Shaping a minibinder against the antiterminator Rof

The site on Rof, a transcriptional antiterminator from a gammaproteobacterium, posed a problem of mixed chemistry. Along one helical stretch, the nonpolar V18 and M21 lay among the charged E17 and the polar Y13, S14 and H22, while a neighbouring strand offered T49 and another acid, E54. Covering such a surface means shielding greasy side chains from water without stranding the polar groups beside them.

Target sequence: MSDDYTPIDCGLYSRFEVAIMHRCRLRLSWSDVTGTAHIDTVMPLDLETREGSEYLIAESSLGDAIRLRLDLITSFDPVDECIE

Starting binder, a minibinder of 93 residues: QRPSRKTALRFVNVIQKYINEFVPTEHEPLPVLYRVALEVRSKKTGKKYEIFIRRMIDKNGRIRIRVAINGQNYIPSNEAAQELRRIIEEYLQ

Co-folded model of the target and the binder:
């Protein structure tokens, strides 16, 4: 399958920015590059653009740093109700 | 970066002054060199505005200023971009 990045919509990008600004945990689901589905509650830390692709930098529920390509995130729900 | 209240007001005043000249745009996946995060409430309506001012760099190395307001991206007018950039540069010192 082609792994070309598809830019996400600006509203969704801003929702990640808001979550980072408020330090709000997110319940995320995503597919990895093999097609395997994942779900975790993460602390979003930053957004990074590298070579035309965009990534969420987060801390996993296990405390690990993870880097998730934004177009592979399939759902996200704020956990702490700190996002408006 | 969340600026001080005084600096935040400087950004908001520029946006309000030029808002009618801002052009809606789509999301651009360019590197963000600096990000200003603002949260303001309208006293008239109580409506909350989440505003991000992004200092970005394009493929040619040129600085671009973009503004997001409640999830909508805008290209500011040239005058607004220059004023916003100046405030950011003062803050970075």
């Amino acid at each position: 399958m082609s792994d070309d990045y598809t830019p996400i919509d600006c509203g969704l990008y801003s929702r990640f920015e808001v979550a980072i600004m408020h330090r709000c945990r997110l319940r995320l689901s995503w597919s990895d590059v093999t097609g395997t589905a994942h779900i975790d509650t993460v602390m979003p830390l930053d957004l990074e653009t590298r070579e035309g692709s965009e990534y969420l930098i987060a801390e996993s529920s296990l405390g690990d740093a993870i880097r998730l390509r934004l177009d592979l995130i399939t759902s996200f729900d704020p956990v702490d109700e700190c996002i408006e | 970066q969340r600026p001080s209240r005084k600096t935040a007001l400087r950004f908001v005043n520029v946006i309000q002054k030029y808002i009618n000249e801002f052009v809606p745009t789509e999301h651009e996946p360019l590197p963000v060199l600096y990000r200003v995060a603002l949260e303001v409430r309208s006293k008239k309506t109580g409506k909350k505005y989440e505003i991000f001012i992004r200092r970005m760099i394009d493929k040619n190395g040129r600085i671009r200023i973009r503004v997001a307001i409640n999830g909508q991206n805008y290209i500011p007018s040239n005058e607004a971009a220059q004023e916003l950039r100046r405030i950011i540069e003062e803050y970075l010192q």

All structures and binding outcomes here were computed, and none was measured. In the starting model, the binder's sheet lay against the target helix, with R35 and R54 pairing with the target's E17, and A37, E50 and F52 covering the target's V18 and M21. A binder loop carrying H27, P29 and L30 reached toward the target's E54 and T49. Each variant was made from the best design up to that point, called the baseline, and compared with it. Replacements always refer to the binder.

Following V32I+N73D+R85Q, the complex showed improved predicted binding. Loop position 32 only grazed the target's Y13 with either side chain, helix position 85 had no lasting contact, and D73, in the fourth strand, rested on the target's C10 as the asparagine had. Elsewhere, the binder's E39 gained a hydrogen bond to the target's H22. These small changes did not single out any replacement as the cause, and all three entered the baseline.

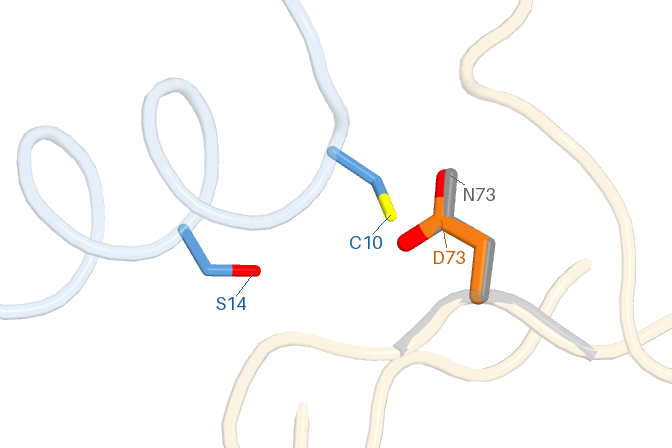
N73D beside the target's C10 and S14, with the old side chain in gray, the new one in orange and target residues in blue. Each close-up shows one of several predicted models, with close polar atoms joined by dashes; the text goes by what most predictions agree on, which may be fewer bonds.

The E50Y variant, modelled in complex with the target, was seemingly a stronger binder. In the second strand, the glutamate had touched only the target's V18. The tyrosine lay across V18, M21 and H22 and hydrogen-bonded to H22, while the binder's E39 gave up its bond to that histidine. An aromatic ring with a polar tip probably suited a nonpolar patch with a polar rim better than a carboxylate did. Y50 was carried forward.

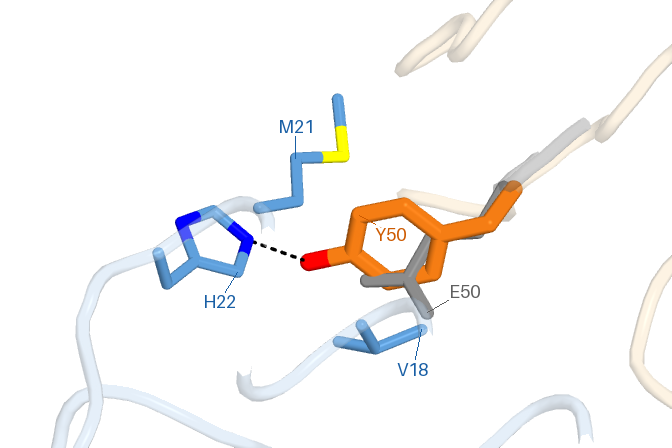
E50Y with the target's V18, M21 and H22.

With P3L+M56A, the predicted association seemed to improve. Neither position, one in the N-terminal loop and one in the second strand, touched the target steadily before or after, and the binder's R2 lost its contact with the target's M21. The contacts did not explain the gain. Both replacements joined the baseline.

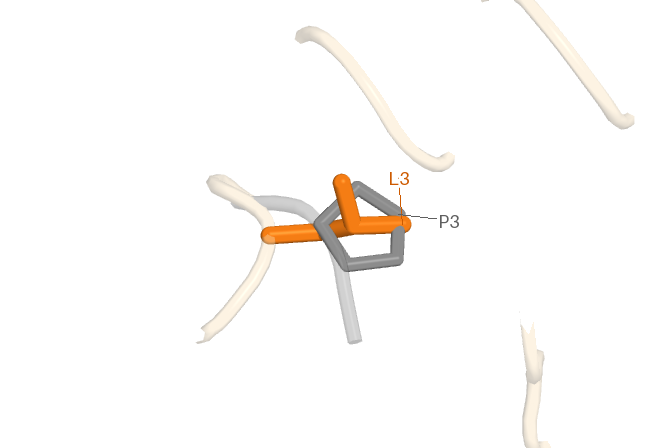
P3L, with no target residue near enough to be drawn.

With R35L+G71F, the binder held the target far less firmly in the prediction. From the first strand, R35 had formed a salt bridge with the target's E17 and a hydrogen bond with Y13, while the loop residue G71 had bonded backbone to backbone with the target's G11. Neither new residue kept a steady contact, and the binder shifted position. Leucine cannot supply arginine's polar bonds, which may have mattered, although the phenylalanine could have contributed too. The baseline stayed.

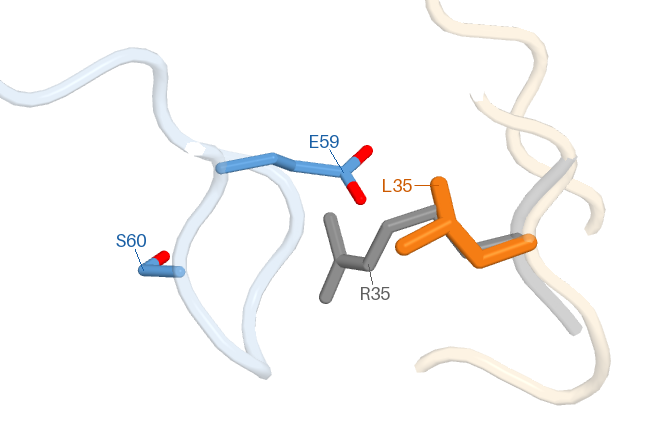
R35L near the target's E59 and S60, with the old binder superposed on the new pose.

As I read the models, Y50F+D73L was a large loss for binding. F50 still covered the target's V18, M21 and H22 but had no hydroxyl to bond with H22, and L73 still lay on the target's C10. The binder's E39 recovered its bond to H22 and F52 gained contact with M21, apparently without compensating. The missing hydroxyl, the loss of polarity at 73, or both could have been responsible. Neither replacement was kept.

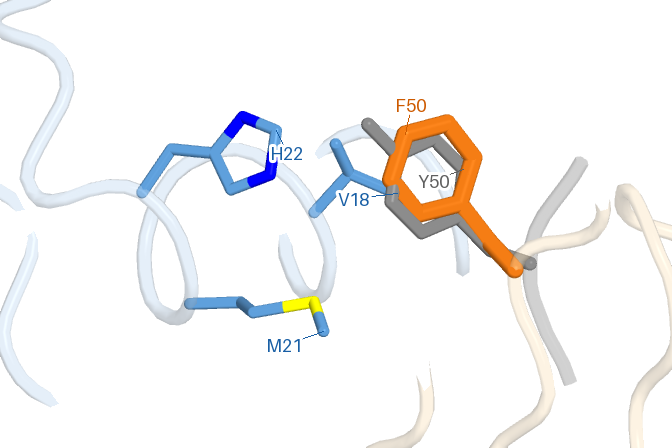
Y50F with the target's V18, M21 and H22.

Modelling suggested that A37V+F52K+Q72L would severely compromise binding. V37 kept the alanine's contact with the target's M21, and L72 lost a faint one with C10. In the second strand, F52 had covered the target's E17 and V18, whereas the lysine turned to hydrogen-bond with S14, as did the binder's R54. Y50 also lost its packing against the target's H22. The new polar bonds were probably a poor trade for that coverage, and the variant was dropped.

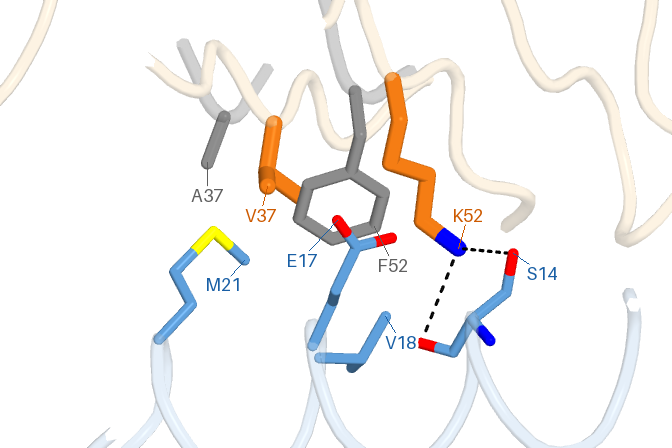
F52K and A37V with the target's S14, E17, V18 and M21.

Following P29K+R35Y, predicted binding was greatly impaired. In the baseline, the loop residue P29 rested on the target's P7 and E54, and R35 engaged Y13 and E17. The variant could not be placed reliably, so no new contacts could be read. Loosening the loop and removing a positive partner for E17 were both plausible causes. The baseline was unchanged.

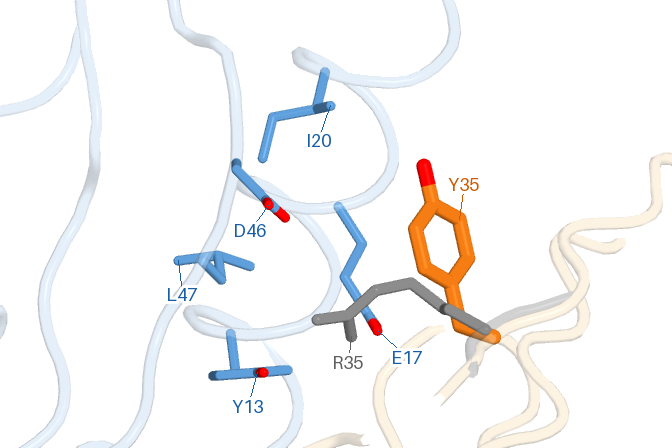
R35Y near the target's Y13, E17, D46 and L47, with the variant superposed on the earlier design's pose.

The modelled P29A+K48R+Y50M variant appeared to be a weaker binder. A29 still touched the target's E54 but no longer P7, and M50 covered V18 and M21 while losing H22. R48, in the second strand, reached the target's I83 and bonded to the backbone of E84, which the lysine had only brushed. The binder's E39 bond to H22 and F52 contact with M21 also returned. The gains seemed not to repay the losses at 29 and 50, and the variant was set aside.

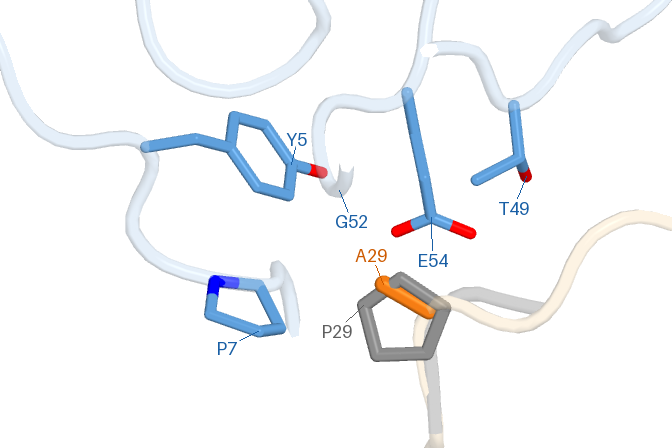
P29A with the target's Y5, P7, T49, G52 and E54.

With H27Y+K48Y+R54E, the computed association deteriorated sharply. The binder's H27 had nestled against the target's C10, Y13 and E54, hydrogen-bonding to the last, and K48 had been marginal. The binder's R54, in the second strand, had lain on Y13 and paired with E17. No trustworthy arrangement emerged for the variant, and it was discarded. A glutamate facing E17 would be expected to repel it, though that effect could not be separated from the loss of H27.

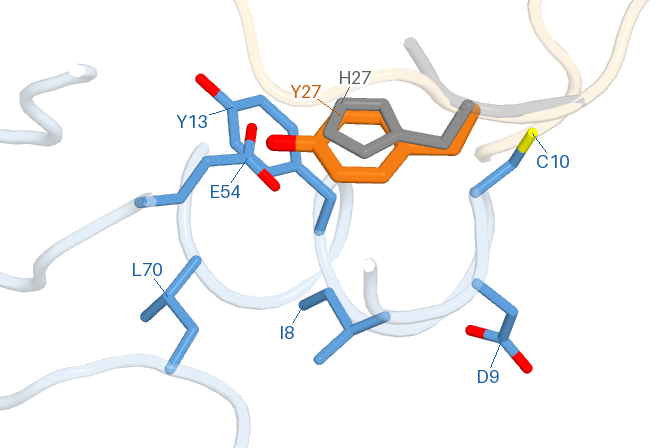
H27Y near the target's C10, Y13 and E54, with the variant overlaid on the earlier design's pose.

With E39M+D73M, the binder was predicted to hold the target less firmly. In the first strand, E39 had skimmed the target's M21 and H22, and the methionine skimmed only M21. M73 made a looser contact with the target's C10 than the aspartate had, although the binder's F52 gained M21. As with leucine earlier, a nonpolar residue at 73 accompanied a decline, hinting that a small polar one fitted better. The baseline was retained.

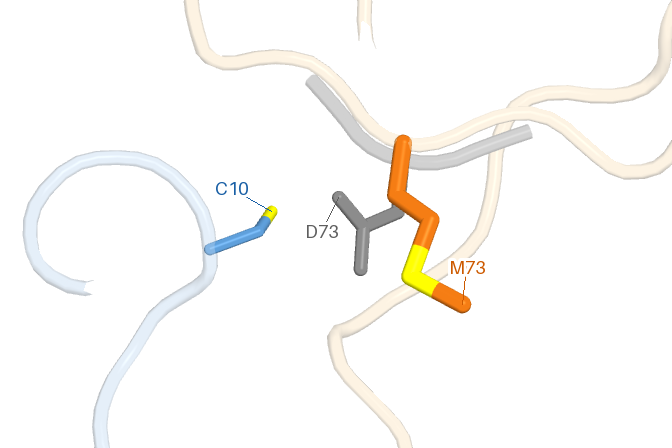
D73M beside the target's C10.

To judge from the prediction, E39I+F52K+Q72M was a major loss for binding. I39 settled on the target's M21, and M72 lost the glutamine's slight touch on C10. This time K52 formed a salt bridge with the target's E17, but it again left V18. The binder's R35 stopped packing on E17 and bonded to the backbone of the target's L47. With different polar partners, lysine had twice failed to stand in for the ring, suggesting that nonpolar cover mattered here. The variant was not kept.

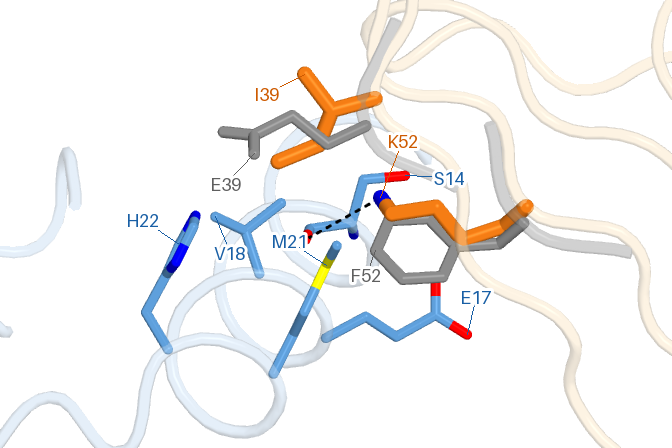
F52K and E39I with the target's S14, E17, V18, M21 and H22.

P29F+R35K was expected to compromise binding badly. The models gave no dependable placement, so the fate of P29's contacts with the target's P7 and E54, and of R35's with Y13 and E17, was unknown. Lysine keeps the charge but lacks arginine's flat, branched hydrogen-bonding group. Either that difference or the bulk of F29 might have been costly, and the baseline stood.

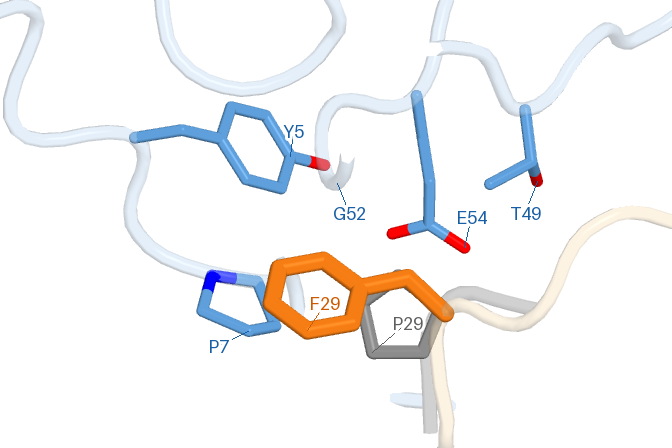
P29F near the target's P7, T49 and E54, with the variant overlaid on the earlier design's pose.

Following E39Y, the complex showed essentially unchanged predicted binding. The tyrosine only brushed the target's M21, where the glutamate had brushed M21 and H22, and the binder's F52 picked up M21. Position 39 seemed peripheral, which pointed to the accompanying replacements as likelier causes of the declines seen with E39M and E39I. The baseline kept its glutamate.

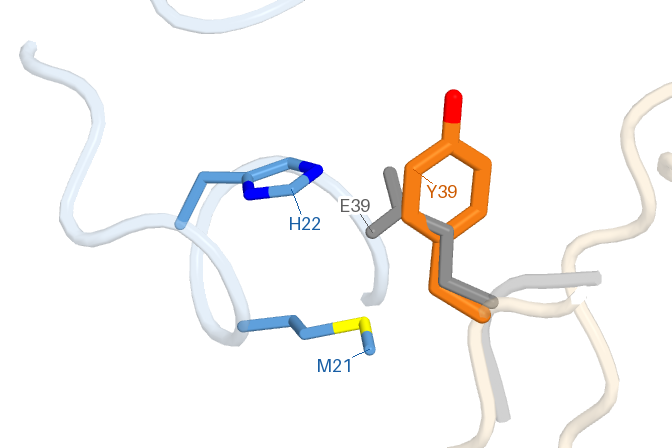
E39Y with the target's M21 and H22.

The R35I+R54K variant, as modelled, was a much weaker binder. I35 lost the salt bridge to the target's E17 and the hydrogen bond to Y13, retaining only a glancing touch on E17. K54 preserved its own salt bridge but no longer lay against Y13. A positive charge at 54 was therefore not enough, and the arginines probably served by engaging the tyrosine as well as the acid. Both stayed in the baseline.

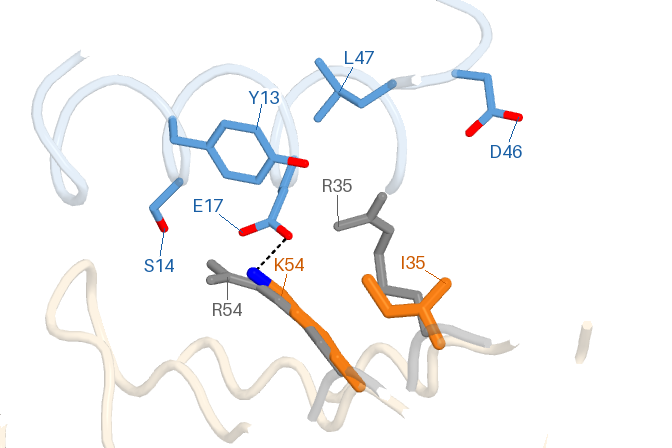
R35I and R54K with the target's Y13, S14, E17, D46 and L47.

With H27I+P31S+G71P, the modelled association fell away steeply. These loop positions had supplied the H27 bond to the target's E54, the P31 contact with T49 and the G71 backbone bond to G11. The variant had no credible docking arrangement and was abandoned. Isoleucine's side chain cannot hydrogen-bond, and proline both restricts the backbone and lacks an amide hydrogen, so several explanations remained open.

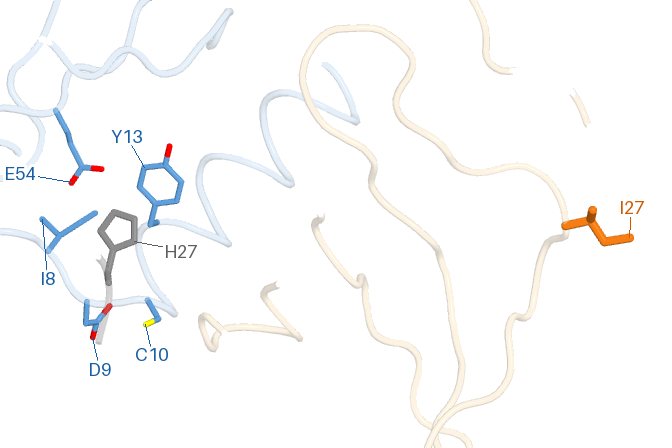
H27I near the target's C10, Y13 and E54, with the variant superposed on the earlier design's pose.

With H27F alone, the binder was computed to hold the target far less firmly. The phenylalanine packed on the target's C10, Y13 and E54 just as the histidine had, but the hydrogen bond to E54 was gone. Because nothing else was replaced, this was direct evidence that position 27 mattered, most likely because the carboxylate needed a hydrogen-bond donor beside it. H27 remained.

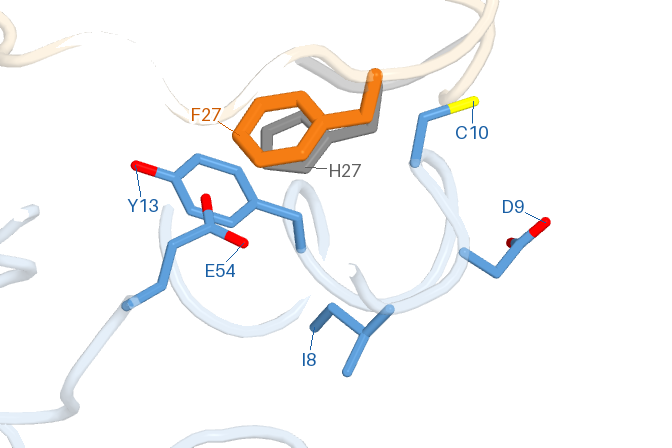
H27F with the target's I8, D9, C10, Y13 and E54.

By my reading of the models, L30F+G71E made little difference to binding. Both loop positions kept their backbone hydrogen bonds, to the target's T49 and G11 respectively, as can happen when a bond does not involve the side chain. E71 added packing on the target's G11, S14 and R15 and a salt bridge with R15, and the binder's K48 settled on the target's E84. The extra contacts brought no evident benefit, perhaps because exposed charges are already well served by water. The baseline was left as it was.

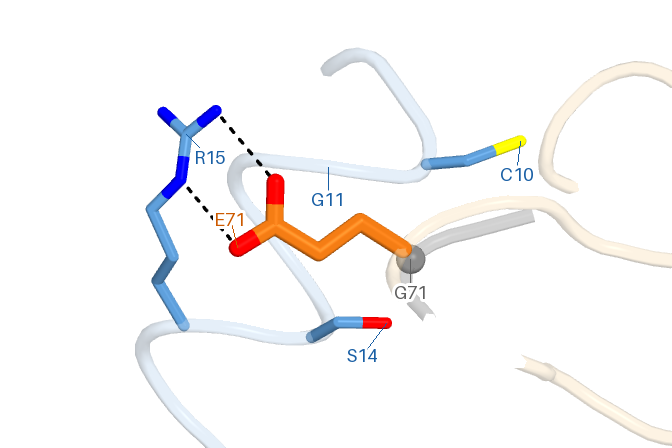
G71E with the target's C10, G11, S14 and R15.

Predictions indicated that H27D+L30F+N78E would heavily compromise binding. No convincing complex was obtained in which to follow H27's bond to the target's E54 or L30's to T49. L30F had been tolerated alongside G71E, and the helix residue N78 had no steady contact, so suspicion fell mainly on D27, which would set an acid against the target's E54. The variant was not adopted.

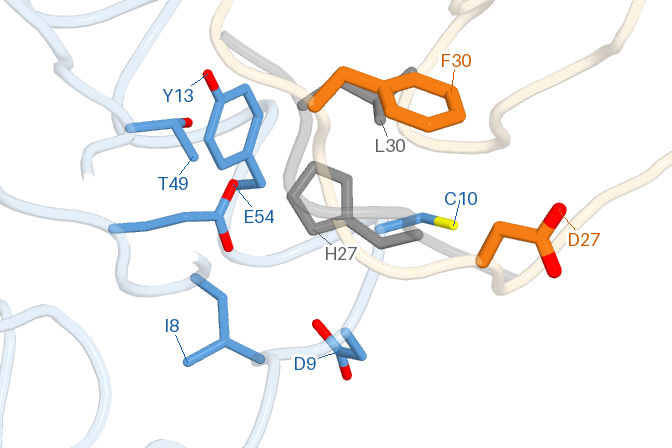
H27D and L30F near the target's C10, Y13, T49 and E54, with the variant overlaid on the earlier design's pose.

The best design overall carried P3L+V32I+E50Y+M56A+N73D+R85Q. It was predicted to bind far better than the starting design, and its interface was modelled with confidence.

Final sequence: QRLSRKTALRFVNVIQKYINEFVPTEHEPLPILYRVALEVRSKKTGKKYYIFIRRAIDKNGRIRIRVAINGQDYIPSNEAAQELQRIIEEYLQ

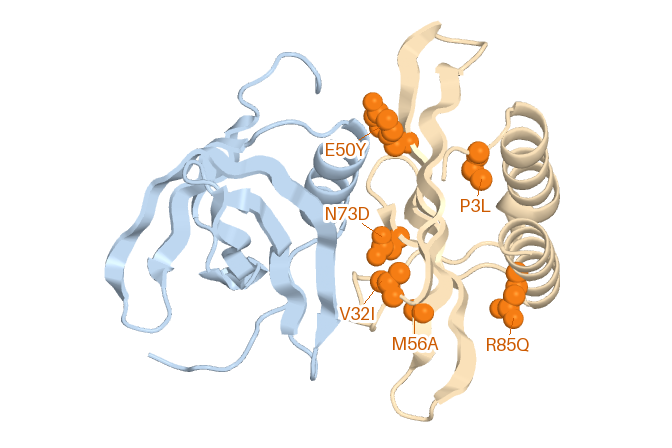
The whole final complex, with the target in pale blue, the binder in pale orange and side chains that differ from the start as orange spheres.

The predictions favored a binder that answered each polar group on this target while covering the nonpolar patch. The clearest preferences, each tested by a lone replacement, were histidine at 27, bonding to the target's E54, and tyrosine at 50, spanning the target's V18, M21 and H22. From combined replacements, the models also favored arginines at 35 and 54 for the target's E17 and Y13, an aromatic ring at 52 over its V18, proline at 29 against its P7, and perhaps a small polar residue at 73 beside its C10. At 30 and 71 the backbone bonds seemed to count for more than the side chains, and position 39 accepted a tyrosine. The changes to avoid, on these predictions, were removing the hydrogen-bond donor at 27, replacing the arginines, placing acids opposite the target's E17 or E54, and trading the ring at 52 for a lysine.